The starting design was a 75-residue minibinder that laid two helices against phosphoribosyl-AMP cyclohydrolase, an enzyme of histidine biosynthesis. All structures and binding changes described here were predicted by computation, not observed in experiments.

Target sequence: MNIDFKKSNGLVPVIAQEYGTNEILMLGYMNKEAFDLTIETKIVHYFSRSKNRIWKKGEESGHIQKLIDLRVDCDEDTLLVIVEQVGNTACHTGAKSCFYRSYFEDNKQT

Starting binder sequence: SLKNLTRKERRQRQQDAIDEYNAALRVLAYLQGWLKDAEDNDDGSKAKEIADVKMWIRRTKIKIRRLKILIRALA

Co-folded model of the target and the binder:
Amino acid sequence: MNIDFKKSNGLVPVIAQEYGTNEILMLGYMNKEAFDLTIETKIVHYFSRSKNRIWKKGEESGHIQKLIDLRVDCDEDTLLVIVEQVGNTACHTGAKSCFYRSYFEDNKQT
Amino acid sequence: SLKNLTRKERRQRQQDAIDEYNAALRVLAYLQGWLKDAEDNDDGSKAKEIADVKMWIRRTKIKIRRLKILIRALA
Repeated sequence: MNIDFKKSNGLVPVIAQEYGTNEILMLGYMNKEAFDLTIETKIVHYFSRSKNRIWKKGEESGHIQKLIDLRVDCDEDTLLVIVEQVGNTACHTGAKSCFYRSYFEDNKQT
Repeated sequence: SLKNLTRKERRQRQQDAIDEYNAALRVLAYLQGWLKDAEDNDDGSKAKEIADVKMWIRRTKIKIRRLKILIRALA
């Protein structure tokens, strides 16, 4: 499997999806090193653009993402990681998914 | 053999190996930091974690050695 890290300046976007439910948990990024660590350890590692470093997902909270499968898109520039989300909490807010705000539900009028 | 890589093909394969080597060095540094943290904070509960990290370090060192040989061979 080839992954085109060069296309996006060394970073590829990564979608995390919960094994079993197919719920979309979060979007992160990987450089080559974060990808290699993820494959070797079976624990998802991301690259933080703001901190300019690799981080193990859940390194402080213990809410790691155990890798079940990894898939690449047809253009080889986006990854899907199928994970077991430890602690049932992927978002730093405490939510299961980072995608819990709904534009249309939040903008309903009385 | 009459099958020689073109100069451009050798340079590209060598650059790819250099990029892999540099990535592996960063992975090694990350794993070594993980090992130190796990050992420094081990209250007896981290034996499996430490063993796993040691295994990943060993595999990464082997990869680094093989890449160094490949880079030199493509010089």

The binder's first helix made most of the contacts. Its A23, R26 and V27 gathered around target E33, with R26 forming a salt bridge, while V27, Y30 and L31 covered target L37. Binder Y30 also reached H45 and I54 on the target's strands, and binder W34 lay against target K56. Binder E20 paired with target K32, close to the like charge of target D36. From the second helix, W56 rested on target E40 and T41, and R59 and K63 formed salt bridges with target E40 and D36, respectively.

Each step made substitutions in the parent sequence, meaning the best binder found up to that point.

## Step 1: A23I/R26Q

The predicted binding outlook for A23I/R26Q was strongly negative. Both original residues had leaned on target E33, and the variant could not be placed reliably on the target. Isoleucine may have crowded a spot suited to a small residue, and glutamine could not preserve arginine's salt bridge, but their effects were not separated.

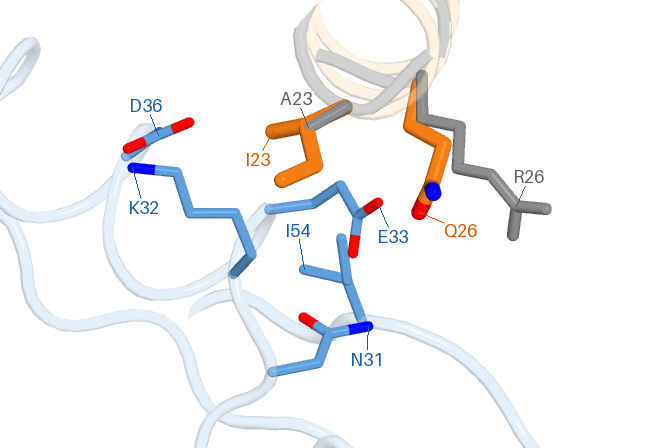
A23I/R26Q laid onto the parent pose near target K32, E33 and D36, with old side chains gray, new ones orange and target residues blue. Throughout, dashed lines are the polar contacts of just the one model drawn; the text follows the consensus of the predictions, so the two can differ.

## Step 2: R26N/K63M

After R26N/K63M, the binder was expected to show a large loss in affinity relative to the parent sequence. The pair removed the positive partners of target E33 and D36, and no dependable binding arrangement emerged. Poorer charge complementarity with this acidic helix was a plausible cause.

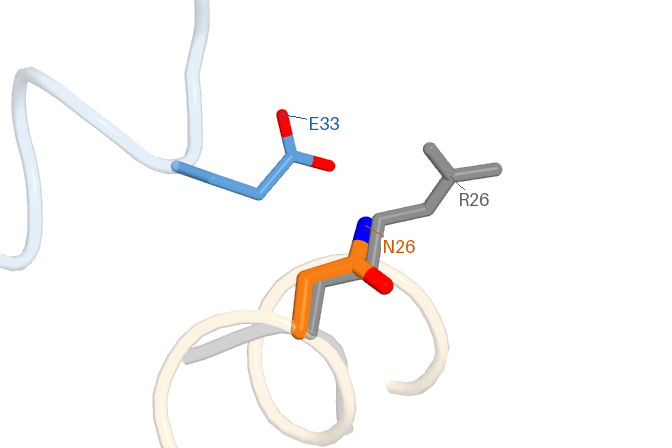
R26N overlaid on the parent pose beside target E33.

## Step 3: D40E

D40E on the binder sent predicted binding far below that of the parent sequence. This first-helix aspartate had made no lasting contact with the target, yet lengthening it by one methylene group left the complex uncertain. The contacts did not explain the loss.

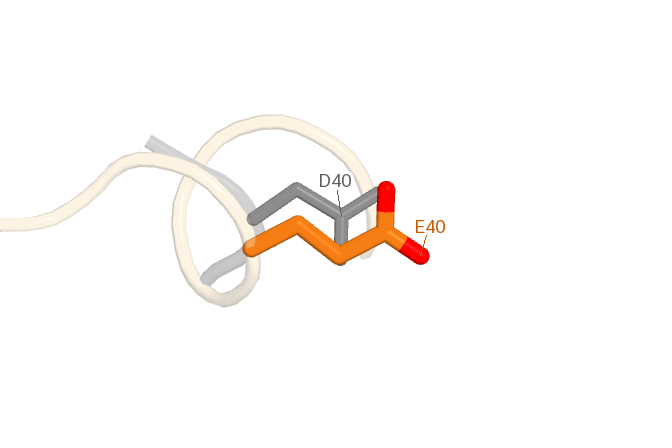
D40E overlaid on the parent pose, with no target residue close enough to draw.

## Step 4: A23S

In this binder, A23S boosted predicted binding. Alanine had simply rested against target E33, whereas serine formed a hydrogen bond to it. The hydroxyl probably helped by giving the glutamate a polar partner while adding very little bulk. A23S was carried forward into the parent sequence.

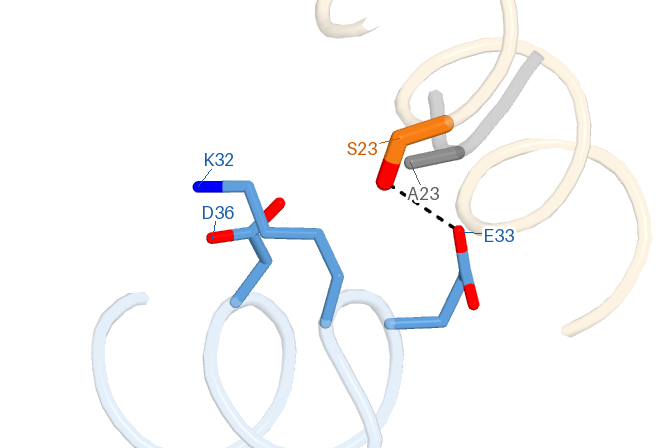
A23S beside target K32, E33 and D36.

## Step 5: W34D

For W34D, the computed outlook was much poorer than for the new parent sequence. There the tryptophan had spread across target T41, H45 and K56; with aspartate, no reliable pose was found. Although a carboxylate might seem a good partner for lysine, it probably could not replace the broad packing surface of the indole ring.

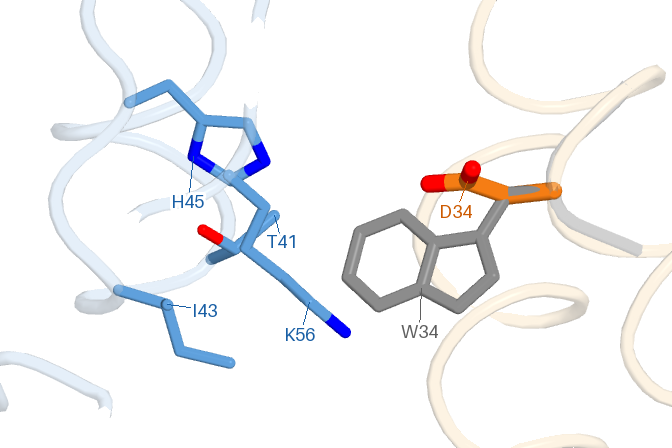
W34D overlaid on the parent pose near target T41, I43, H45 and K56.

## Step 6: K46N/K48E

After K46N/K48E, the binder showed a predicted loss in affinity relative to the parent sequence. Neither position, 46 in the binder's loop or 48 in its second helix, held a steady target contact before or after. The pair shifted the binder's net charge in the negative direction, but no direct interaction accounted for the decline.

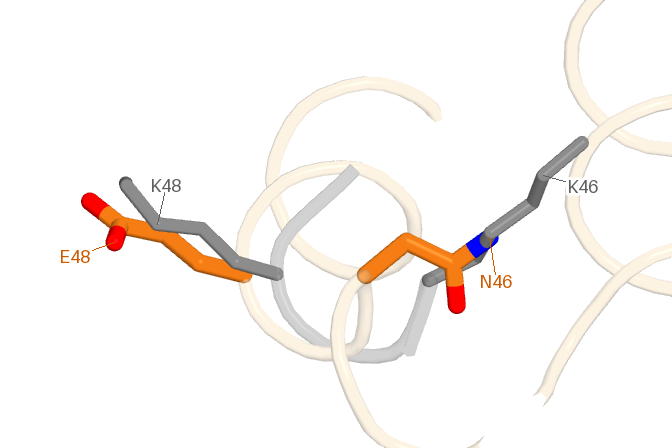
K46N/K48E, with no target residue near enough to show.

## Step 7: K46N

K46N alone left modelled binding about level with the parent sequence. Like lysine, asparagine made no persistent contact from the loop, and it was not retained. The preceding loss therefore seemed to involve K48E, either by itself or in combination with K46N.

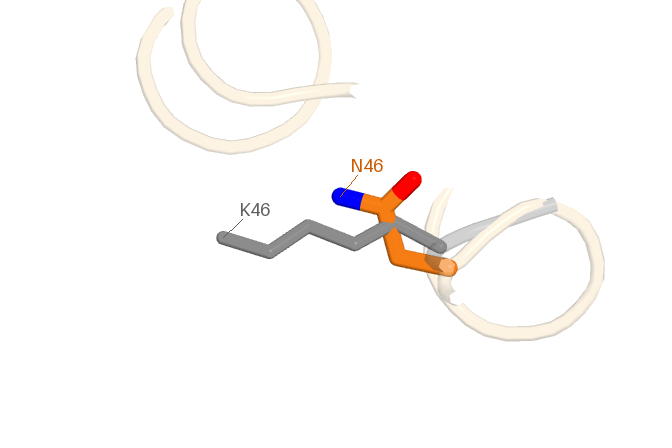
K46N, with no target residue within drawing distance.

## Step 8: S23T/A51R

In this binder, S23T/A51R did not appreciably alter predicted binding. Serine's hydrogen bond to target E33 gave way to threonine packing against target K32 and E33, while position 51 in the second helix stayed out of the interface. Binder K63, which only grazed target D36 in the parent sequence, regained its salt bridge. These gains may have offset the lost hydrogen bond, and the parent sequence stood.

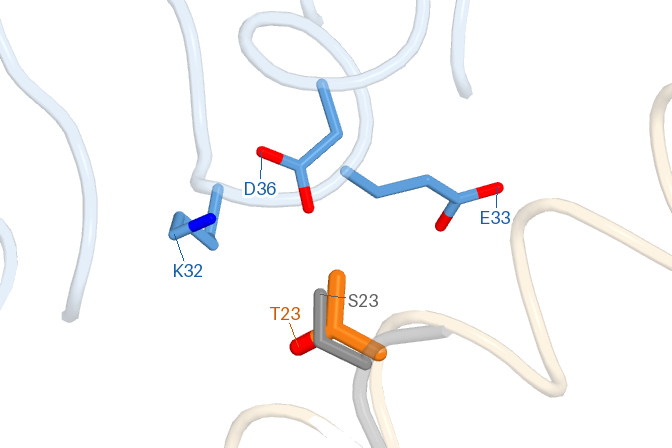
S23T beside target K32, E33 and D36.

## Step 9: A51R

The predicted outlook for A51R by itself was neutral. Neither alanine nor the much longer arginine engaged the target steadily, and the substitution was not kept. This suggested that S23T had also been roughly neutral in the previous step.

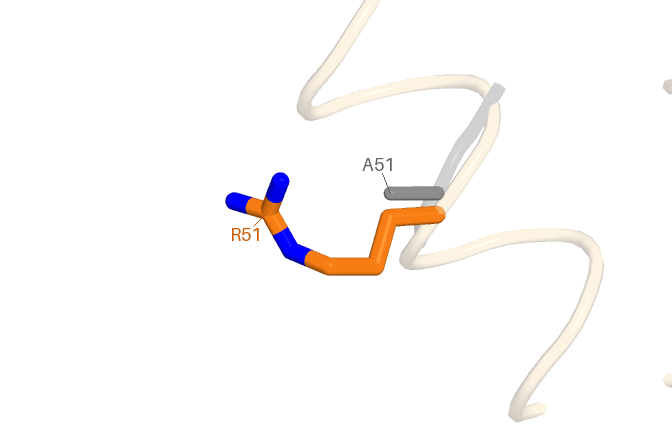
A51R, with no target residue close enough to appear.

## Step 10: V27L/K63F

After V27L/K63F, computed affinity fell far short of the parent sequence. Binder V27 had fitted against target E33 and L37 in the middle of the interface, while K63 had only brushed target D36. The variant had no convincing bound pose. Leucine may have been too large for the valine site, or phenylalanine ill suited to an acidic neighbor; the pair did not distinguish these possibilities.

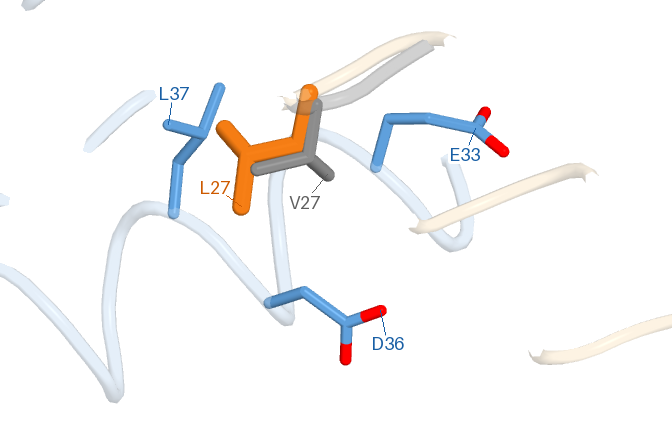
V27L overlaid on the parent pose against target E33, D36 and L37.

## Step 11: E20D/R59I

E20D/R59I on the binder left predicted binding essentially flat. The shorter aspartate scarcely reached target K32, and isoleucine only skimmed target E40, so both salt bridges disappeared. Binder T60 gained a hydrogen bond to target E40, which may have compensated. Exposed salt bridges can also contribute little, because water competes for their charges. Neither substitution was kept.

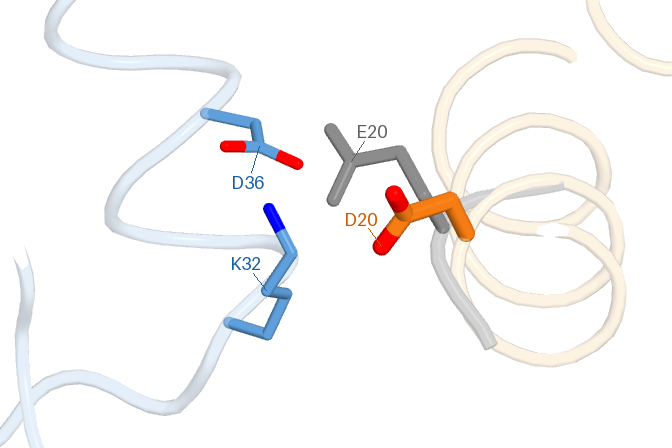
E20D near target K32 and D36.

## Step 12: L31Q

In this binder, L31Q made little difference to expected binding. Leucine's nonpolar contact with target L37 was exchanged for a glutamine hydrogen bond to target E40. Meanwhile, binder R59 lost its salt bridge to that glutamate, and binder E49 gained one to target K56. The exchanges appeared to balance, and leucine stayed in the parent sequence.

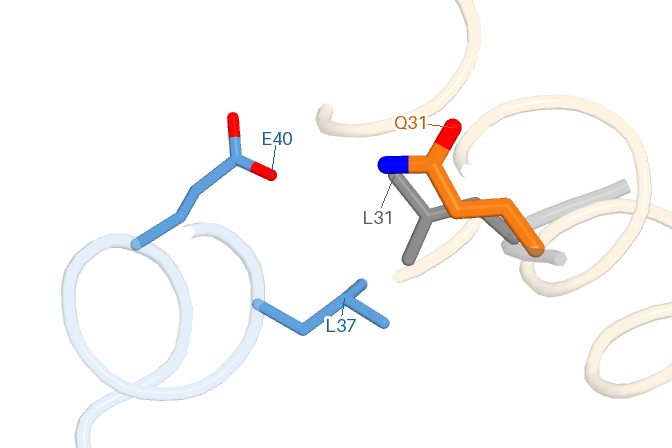
L31Q beside target L37 and E40.

## Step 13: W34Q/E49D

The modelled binding outlook for W34Q/E49D was strongly unfavorable. Where tryptophan had covered target T41, H45 and K56, glutamine kept only a glancing contact with K56. Shortening binder E49 in the second helix removed its own faint contact with that lysine. Lost aromatic packing was consistent with the W34D result, although E49D may have contributed.

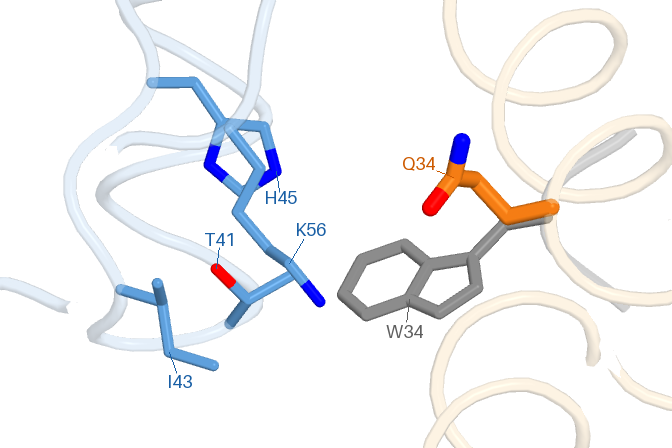
W34Q near target T41, I43, H45 and K56.

## Step 14: Y30F/W34D

After Y30F/W34D, the binder was predicted to suffer a large loss in affinity. Both aromatic residues facing the target's strands were altered, and the complex could no longer be modelled with confidence. Because W34D alone had been very damaging, the result revealed little about whether binder Y30 needed its hydroxyl beside target L37, H45 and I54.

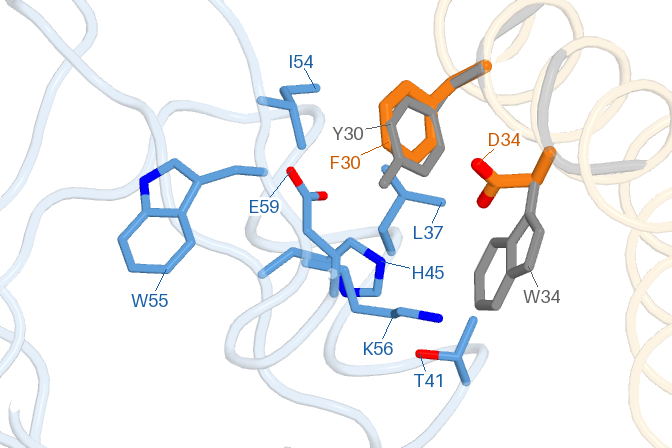
Y30F/W34D overlaid on the parent pose near target L37, T41, H45, I54 and K56.

## Step 15: K48E/T60A

K48E/T60A on the binder raised predicted binding above the parent sequence, and both substitutions were carried forward. Neither second-helix position had a steady target contact before or after, so the contacts offered no explanation. Alanine favors helices more than threonine does and might have steadied the segment bearing binder W56 and R59. K48E had earlier accompanied a loss, but neither substitution was tested alone, so the gain belonged to the pair.

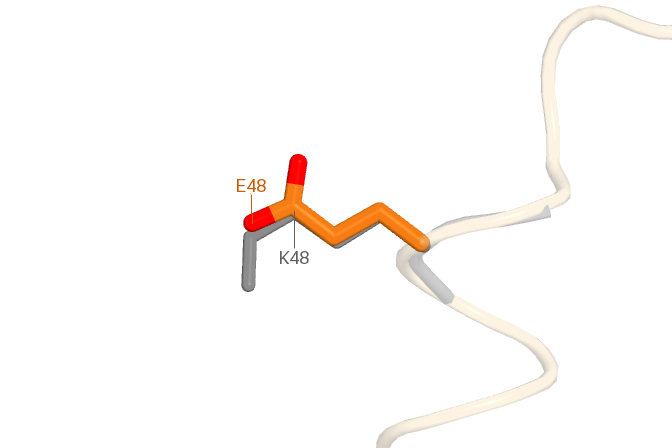
K48E, with no target residue near enough to draw.

## Step 16: S23Q/Y30S

In this binder, S23Q/Y30S sharply reduced predicted binding relative to the updated parent sequence. Binder S23 had hydrogen-bonded to target E33, and Y30 had spanned target L37, H45 and I54; the variant's placement was unresolved. Glutamine may have overfilled the first site, serine may have left a hollow at the second, or both.

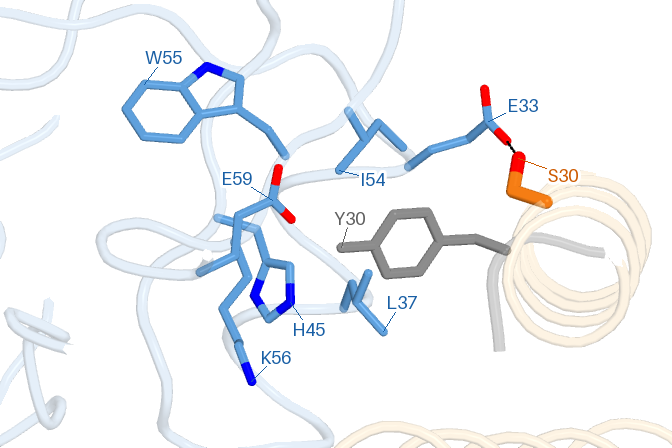
Y30S near target L37, H45, I54 and K56.

## Step 17: E49G

The computed outlook for E49G was strongly negative. Binder E49 had made only marginal contact with target K56, yet the glycine variant yielded no trustworthy pose. So slight a contact hardly explained the loss. Glycine may have loosened the second helix, or the missing charge may have mattered at longer range. The parent sequence was retained.

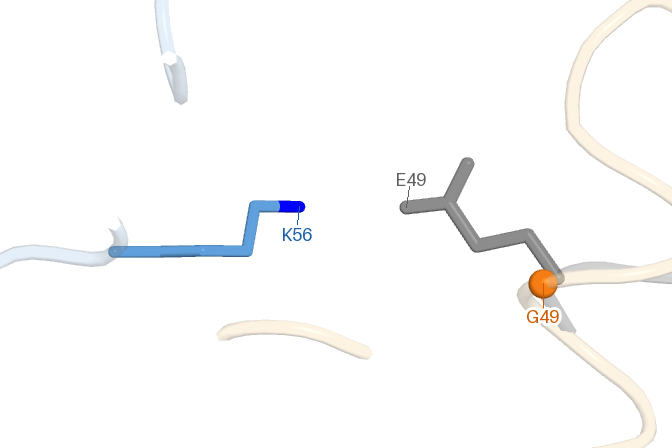
E49G overlaid on the parent pose near target K56.

## The final design and what the target favored

The best design carried A23S/K48E/T60A. It had a confidently modelled interface and was predicted to bind far better than the starting design.

Final binder sequence: SLKNLTRKERRQRQQDAIDEYNSALRVLAYLQGWLKDAEDNDDGSKAEEIADVKMWIRRAKIKIRRLKILIRALA

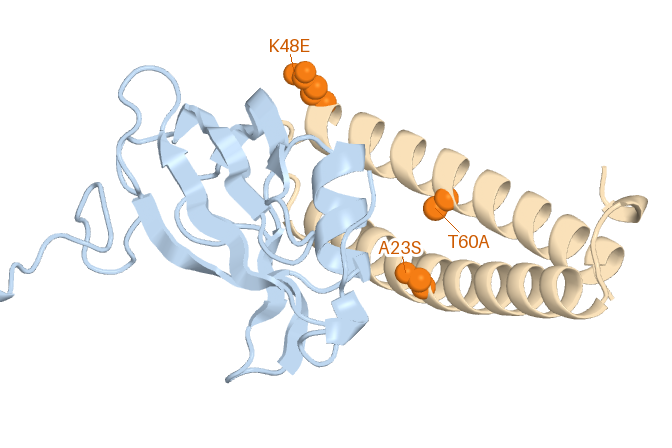
The final complex, with the target pale blue, the binder pale orange and the side chains changed by A23S/K48E/T60A as orange spheres.

The predictions favored a binder that covered target L37 and the neighboring strands with nonpolar and aromatic side chains. The clearest case was tryptophan at binder position 34, against target H45 and K56. A compact valine at 27 and an aromatic residue at 30 also appeared worth preserving, although they were changed only in pairs. Binder W56 lay on target E40 and T41 but was never varied.

Around target E33, the predictions favored a small hydrogen-bond donor at binder position 23, with serine improving on alanine and threonine apparently tolerated. They were also consistent with keeping arginine at 26. Binder positions 20, 31 and 59 were more forgiving, at least when other polar contacts formed in place of those lost.

The changes to avoid, by these predictions, were replacing the binder's aromatic residues at 30 or 34 with smaller polar ones and, more tentatively, adding much bulk at 23, enlarging 27, removing the charge at 26 or making 63 nonpolar. Outside the main contacts, the predictions favored binder E48 and A60 together and strongly disfavored D40E and E49G, so a position with little or no target contact was not necessarily free to change.